# Side-chain swaps in a nanobody against a fungal Orf172 domain protein

The starting design was a 117-residue nanobody modelled against the bacteriophage T5 Orf172 DNA-binding domain-containing protein of Gymnopus androsaceus JB14. It sat across a surface of helices and strands, which it met with CDR2, CDR3 and part of its framework. All structures and outcomes described here are model predictions, plausible but not verified by experiment.

Target sequence: MARLRRSKAGCWARDTRRPYLKRLKAWDKAVKKFFTKRTRAGWIYIFFDGFFDGNAIFKLGKTNNLFRRIQEWDLYCPNPDRIWLEAFWVLNAIRTESLLHIALEELCEQRPRYICKCGIAHIEKFGFKGLLPLVTYEKRIRPLVARRVAMKLYRKRNQKQGNYWRQPES

Starting nanobody, numbered sequentially rather than by an antibody scheme: QVQLVESGGGLVQAGGSLRLSCAASGITISSSSMAWYRQDPGKQRALVARISIRGNALYDDSVKGRFTISRDNAKNTVHLQMNSLKPEDTAVYYCNAQDFERLKKYWGQGTQVTVSS

The predicted pose of the binder on its target:
């Protein structure tokens, strides 16, 4: 439970999308983030978390231990509607997550904050119109995510680390 | 009615191999994320391997390099090839489907894998 991210504010809000200029500032800050030696490889994961306010809700997060994180979500915040989509290994999970959250905020129809069935308001959930969540993911979300993840590792496809999309055969 | 039926478990000596199969009916797995879980007595089910709708596989570190998950959408089956088996791999193995068409999760009844020294 304590390992899942929650909003300290606890505020319910139908839509927390920021104005364009604030998103530009956040993007610039995130691009400059971690020019230091504190780069940390890890997983970027995505799941569908049901419908809220007529929108399909998607969560994008990061972890250094994907198997433990899946267990934590499913055990401490069970949601029968939750479906795990994909996870990508990246060389700088903190920076990548930050940039993807801003990009999803720009693309989505709603960025709600609400109390989950588990009693916690989990942040960085993004609402997308459409009745077919897999189609929405494949057409709108995945191209954004895969481009950010794959483009930095394109020339390193022979390396055996850090690229889920290019991982060796198991 | 949706069913997931596991097969291919059994008793095998350490260092041996088994191939688990999961046959699905009532859903089309091409729109499902498929996984294998294991359960030890008195413990909760633990993820062993997962394969996305695109065929990308994810493995627990303890089985990486030894186990291979695969899907055959034409036959509506998912498999777990288990090589270099160890006594620690002894457990009941469950097939799991997270189906995007029905927006539901399904479990099989499990198949026992026992690895003797």
């Amino acid at each position: 439970m304590a390992r899942l991210r929650r909003s300290k504010a606890g505020c319910w809000a139908r839509d927390t999308r920021r104005p364009y200029l604030k998103r530009l500032k956040a993007w610039d800050k995130a691009v400059k983030k971690f020019f230091t030696k504190r780069t940390r490889a890890g997983w970027i994961y995505i799941f569908f978390d049901g419908f809220f306010d007529g929108n399909a809700i998607f969560k994008l997060g990061k972890t250094n231990n994907l198997f433990r994180r899946i267990q934590e979500w499913d055990l401490y915040c069970p949601n029968p509607d939750r479906i795990w989509l994909e996870a990508f290994w990246v060389l700088n999970a903190i920076r990548t997550e930050s940039l993807l959250h801003i990009a999803l905020e720009e693309l989505c129809e709603q960025r709600p904050r609400y109390i989950c069935k588990c009693g916690i308001a989990h942040i960085e959930k993004f609402g997308f119109k459409g009745l077919l969540p897999l189609v929405t993911y494949e057409k709108r979300i995945r191209p954004l995510v895969a481009r950010r993840v794959a483009m930095k590792l394109y020339r390193k496809r022979n390396q055996k680390q850090g690229n889920y999309w290019r991982q060796p055969e198991s | 009615q949706v069913q997931l039926v596991e097969s291919g478990g059994g008793l095998v000596q350490a260092g041996g191999s088994l191939r688990l199969s999961c046959a699905a009916s009532g859903i089309t797995i091409s729109s499902s994320s498929m996984a294998w879980y294991r359960q030890d007595p008195g413990k909760q089910r633990a993820l062993v391997a997962r394969i996305s709708i695109r065929g990308n596989a994810l493995y627990d570190d303890s089985v990486k390099g030894r186990f291979t998950i695969s899907r055959d959408n034409a036959k509506n089956t998912v498999h777990l090839q288990m090589n270099s088996l160890k006594p620690e791999d002894t457990a009941v193995y469950y097939c799991n489907a997270q189906d995007f068409e029905r927006l539901k999760k399904y479990w099989g009844q499990g198949t026992q894998v026992t690895v003797s020294s």

In CDR3, F100 lay against a hydrophobic patch formed by target F48, I83, L85 and L134, and binder L103 rested on target P133. Binder Q98 and K105 made hydrogen bonds to the target backbone. In CDR2, I53 touched target L134, R54 formed a salt bridge with target E138, and N56 hydrogen-bonded to target E86. Framework residues L47, L58 and D60 gathered around target F67.

Each mutant was built on the best design so far, called the working design, and compared with it.

## S31->T + S33->T

Predicted binding was much stronger with S31->T + S33->T in CDR1. The serines had only grazed the target, whereas T31 packed against target L134 and T33 hydrogen-bonded to the backbone of target W84. Threonine keeps the hydroxyl and adds a methyl group, which may have supplied nonpolar contact and helped orient the hydrogen bond. Neither swap was tested alone, and the pair entered the working design.

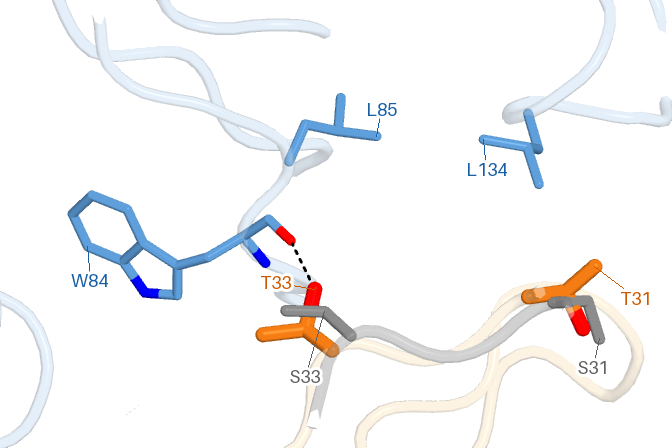
S31->T + S33->T near target W84, L85 and L134, with old side chains in gray, new ones in orange and target residues in blue. Dashes in these pictures mark polar contacts in a single prediction; the description keeps to bonds found in a majority of the models.

## N56->S

The CDR2 swap N56->S left predicted affinity about the same. In the working design, N56 now only brushed target E86, and the shorter serine made no lasting contact, so there was apparently little to lose. The swap was not adopted.

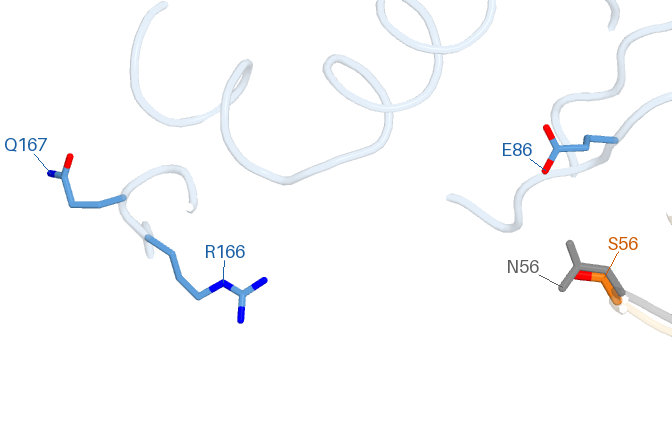
N56->S with target E86, R166 and Q167.

## K104->L

The CDR3 mutant K104->L underperformed in silico and was set aside. It traded a positive charge for a hydrophobic side chain, but neither residue touched the target consistently, so the contacts did not explain the loss.

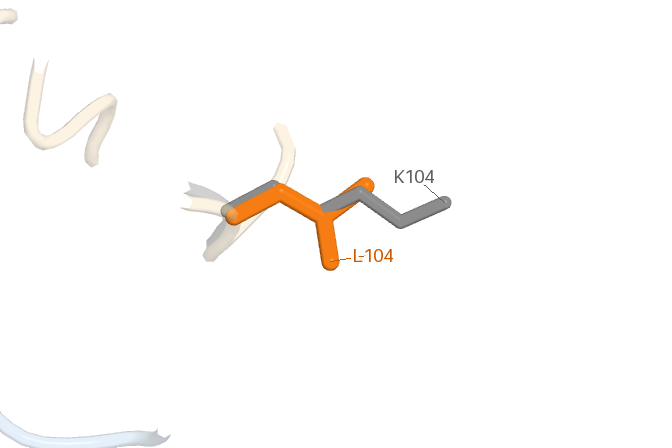
K104->L, with no target residue near enough to be drawn.

## Q98->L

With Q98->L in CDR3, predicted affinity decreased sharply. Glutamine had lain against target I83 and hydrogen-bonded to the backbone of target W84, while the mutant could not be placed reliably. Leucine has no polar group to offer a strand backbone, which probably contributed. Q98 was kept.

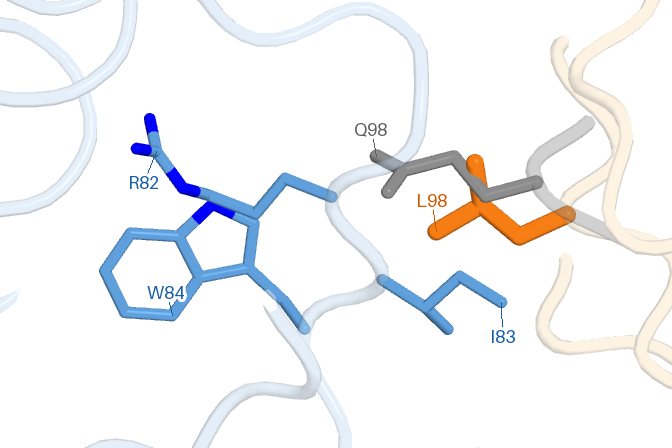
Q98->L beside target R82, I83 and W84.

## D99->L

D99->L, at the next CDR3 position, was predicted to diminish binding greatly. The aspartate had made only marginal contact with target I83, yet the mutant had no dependable pose. Direct contacts did not account for this, though D99 may have helped shape the loop. It stayed in the working design.

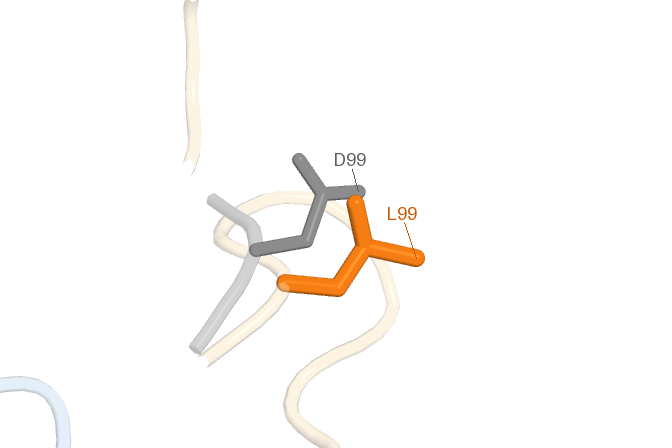
D99->L, with no target residue within drawing distance.

## R54->Y + N56->S + K104->L

The mutant R54->Y + N56->S + K104->L outperformed the working design in silico and replaced it. In CDR2, R54 had formed salt bridges with target E86 and E138 but had also sat close to the positive charge of target R142. Y54 packed against target E86, Y137, E138 and R142 and hydrogen-bonded to E138. A neutral ring with a hydroxyl may suit this patch of mixed charge by covering it without repulsion.

Binder S56 and L104 made no stable contacts, and neither had helped alone. That pointed toward the tyrosine, but R54->Y was never tested separately, so the gain could be assigned only to the combination.

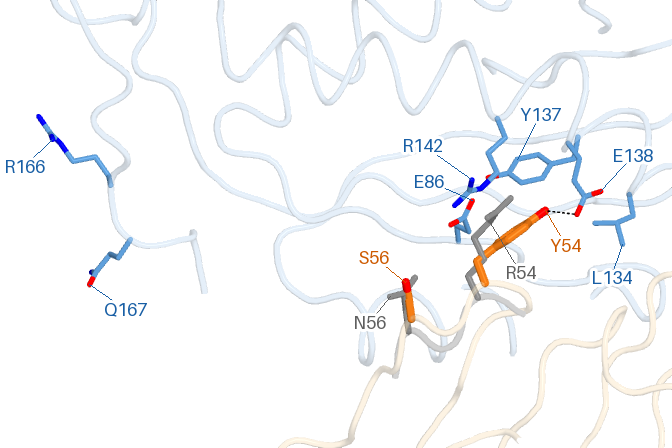
R54->Y + N56->S among target residues including E86, Y137, E138 and R142.

## Q98->I

Predicted binding was far weaker with Q98->I, and the swap was rejected. No convincing pose emerged. Like leucine, isoleucine could not reproduce the glutamine's hydrogen bond to the backbone of target W84, suggesting that hydrophobic bulk beside target I83 was not enough.

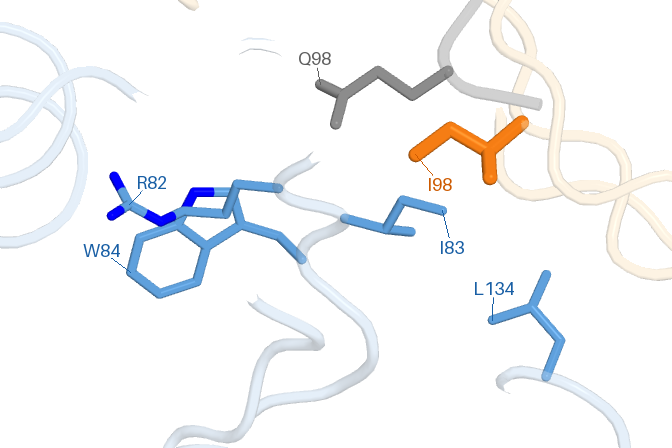
Q98->I with target R82, I83, W84 and L134.

## L103->Y

In CDR3, L103->Y caused a large decrease in predicted affinity. Leucine had rested on target F51 and P133, whereas tyrosine kept only the proline contact. The broad, rigid ring may have fitted this spot less well than a compact branched chain. L103 was retained.

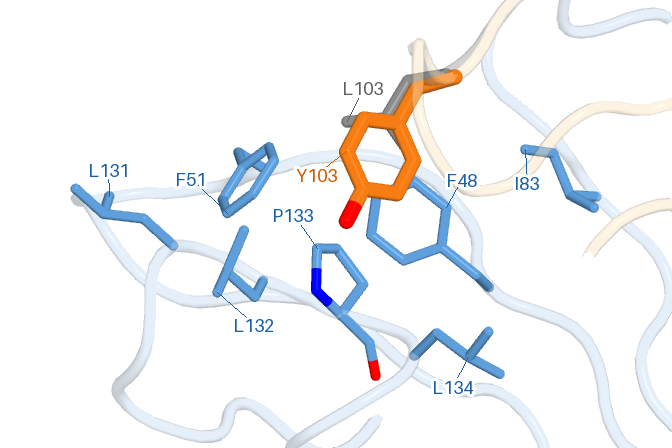
L103->Y among target residues including F48, F51 and P133.

## Y54->E + F100->L

Together, Y54->E + F100->L were predicted to diminish binding and were not carried forward. E54 lost the tyrosine's contacts, and L100 only skimmed target I83, W84 and L134. The nanobody shifted, gaining contacts that included a hydrogen bond from its Y37 to target D74. However, binder T31 and I53 left target L134, and binder T33 lost its backbone hydrogen bond.

Glutamate may have been repelled by target E86 and E138, and leucine may have filled the hydrophobic patch poorly. This mutant could not separate the two effects.

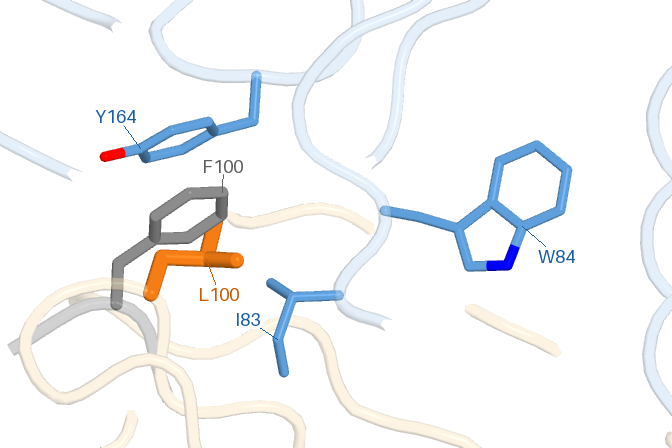
F100->L near target I83, W84 and Y164, with the previous binder superimposed on the mutant's pose.

## L103->R

The L103->R mutant underperformed by a wide margin in silico and was discarded. Arginine still reached target F51 and P133, so lost contacts were not an evident cause. One possibility was the cost of holding a charged group against a nonpolar surface.

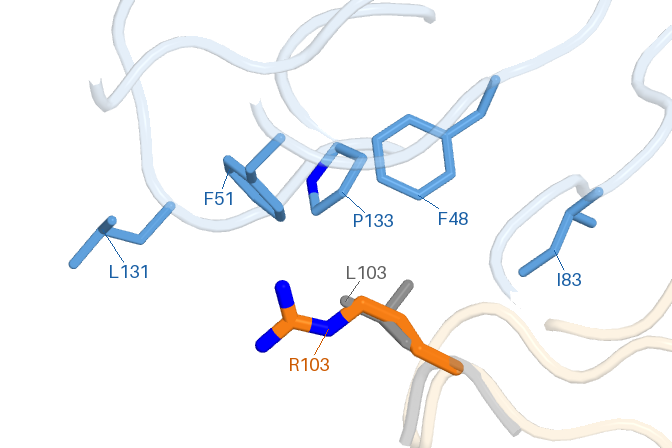
L103->R with target F48, F51, I83, L131 and P133.

## Y54->S + F100->L + L103->P

With Y54->S + F100->L + L103->P, predicted binding became much weaker, and the working design stood. The mutant had no reliable placement. The swaps removed the rings that had met target Y137 and F48, along with the leucine beside target F51, and proline may also have distorted CDR3. Any of these could have contributed.

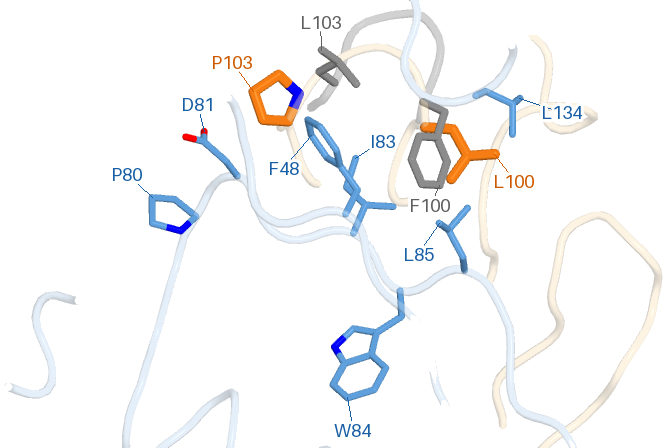
F100->L + L103->P near target F48, I83, L85 and L134, with the mutant superimposed on the earlier pose.

## F100->I

Predicted affinity was essentially unchanged by F100->I. Isoleucine preserved the packing on target F48, I83, L85 and L134 and also reached P133. Elsewhere, binder L103 gained contact with target F48, while binder I53 lost target L134. An aromatic ring therefore seemed dispensable as long as the patch stayed covered. With no clear gain, F100 remained.

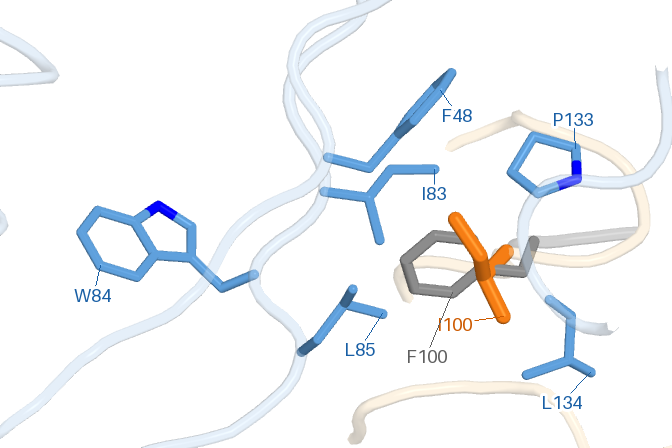
F100->I with target F48, I83, W84, L85, P133 and L134.

## L103->F

L103->F was predicted to diminish binding severely and was not kept. Like tyrosine, phenylalanine held on to target P133 but lost F51, and a new hydrogen bond from binder K105 to the backbone of target P80 did not compensate. Because phenylalanine has no hydroxyl, ring size or shape was the likelier problem in both aromatic mutants.

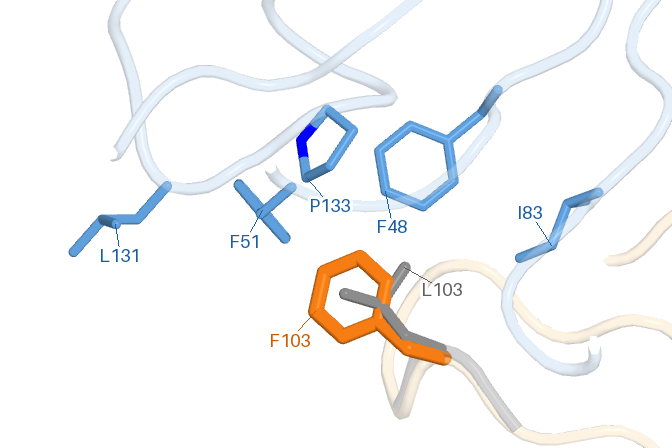
L103->F beside target F48, F51, I83, L131 and P133.

## K105->N

Predicted affinity increased with the CDR3 swap K105->N, which joined the working design. Locally it gave up the lysine's hydrogen bond to the backbone of target R82 for a glancing contact with target P80. The gains appeared in the framework, where Y37 hydrogen-bonded to target D74 and L47 met target I70. The shorter, neutral side chain may have let the nanobody settle closer to that helical surface.

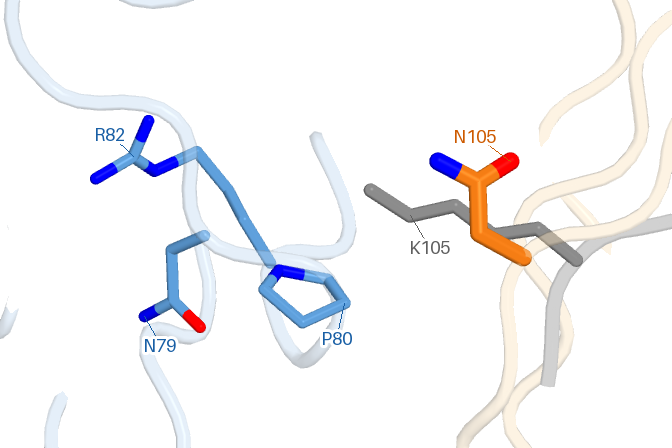
K105->N near target N79, P80 and R82.

## Q98->I in the N105 background

Applied to the updated working design, Q98->I again underperformed heavily in silico and was dropped. Glutamine had still engaged target I83 and the W84 backbone, and without it the pose was again uncertain. The added framework contacts evidently could not stand in for it.

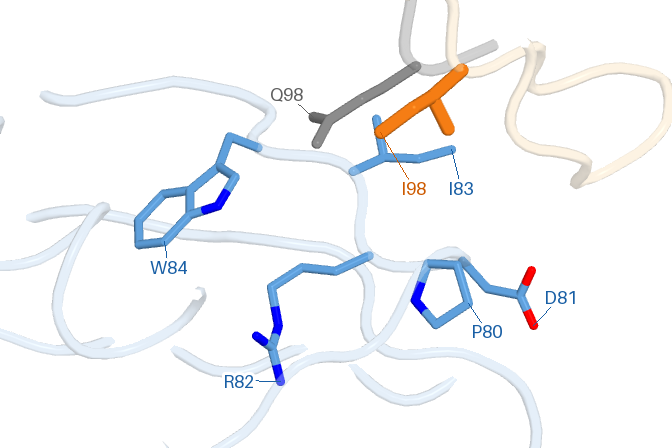
Q98->I alongside target P80, D81, R82, I83 and W84.

## I53->T + Y54->S + F100->L

For I53->T + Y54->S + F100->L, predicted binding was weaker, and none of the swaps was kept. T53 left target L134 and only grazed target R166, S54 had no persistent partner, and L100 touched the hydrophobic patch lightly. The pose moved, bringing binder L103 onto target I83 and L134 but breaking the CDR1 contacts with target L134 and W84. Shrinking several interface side chains at once probably loosened the fit, although their separate shares were unknown.

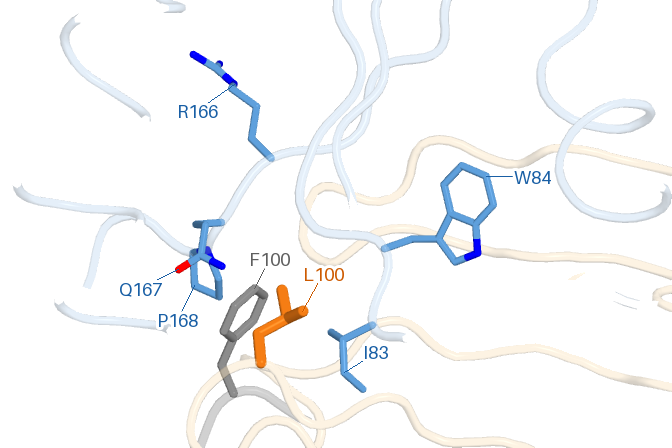
F100->L near target I83, W84 and R166, with the previous binder overlaid on the mutant's pose.

## Y54->Q + D99->L + N105->D

The combination Y54->Q + D99->L + N105->D decreased predicted affinity steeply and was rejected. It yielded no trustworthy pose from which to read contacts. D99->L alone had done the same in an earlier background and may have been sufficient here. The effects of losing the Y54 ring and adding a charge at binder position 105 remained unresolved.

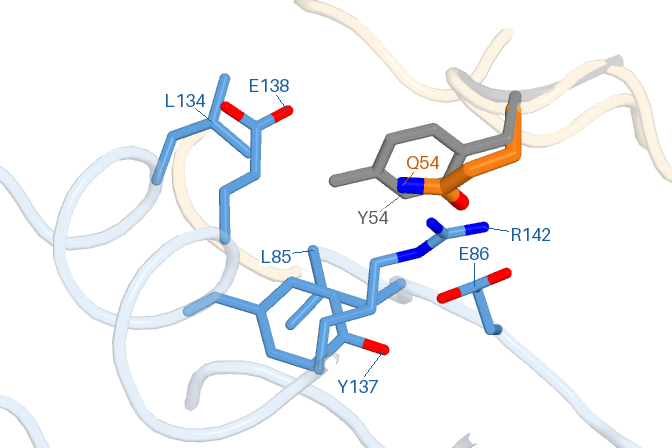
Y54->Q near target E86, Y137, E138 and R142, with the mutant overlaid on the earlier pose.

## R50->Y + Y54->N

The CDR2 pair R50->Y + Y54->N made predicted binding far weaker and was not adopted. R50 had lain against target W84, but in the altered pose Y50 met target I70 and W165. N54 touched target R166 instead of the patch around E138, and binder I53 lost target L134. CDR2 thus appeared to have been displaced, though neither swap could be singled out.

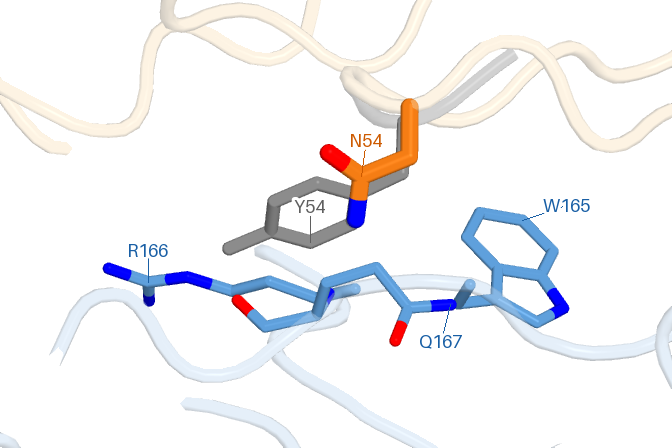
Y54->N near target W165, R166 and Q167, with the previous binder superimposed on the mutant's pose.

## The final design and what the target favored

The best design overall carried S31->T + S33->T + R54->Y + N56->S + K104->L + K105->N. Its predicted binding was much stronger than that of the starting nanobody, and its interface was modelled with confidence.

Final sequence: QVQLVESGGGLVQAGGSLRLSCAASGITISTSTMAWYRQDPGKQRALVARISIYGSALYDDSVKGRFTISRDNAKNTVHLQMNSLKPEDTAVYYCNAQDFERLLNYWGQGTQVTVSS

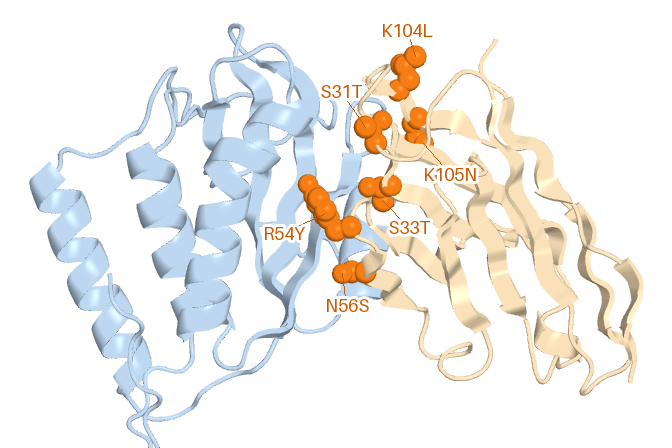
The final complex, with the target in pale blue, the binder in pale orange and side chains that differ from the start as orange spheres.

The predictions favored a binder that covered the hydrophobic surface of target F48, F51, I83, L85, P133 and L134 while hydrogen-bonding to the backbone of target W84. Phenylalanine or isoleucine served at binder position 100, whereas position 103 preferred leucine to aromatic rings or arginine. Glutamine at binder position 98 and threonine at 33 supplied the backbone bonds, with binder T31 and I53 resting on target L134.

Around this core, the best design placed a tyrosine at position 54 against the mixed charges of target E86, E138 and R142, and kept R50 on target W84. Asparagine was favored over lysine at binder position 105, accompanied by framework contacts extending from target F67 to I70 and D74.

The predictions argued against hydrophobic replacements for binder Q98 and against leucine in place of D99, even though that aspartate hardly met the target. Combinations that put a smaller polar residue at binder position 54, including all those carrying F100->L, were also disfavored, although those swaps were never assessed alone.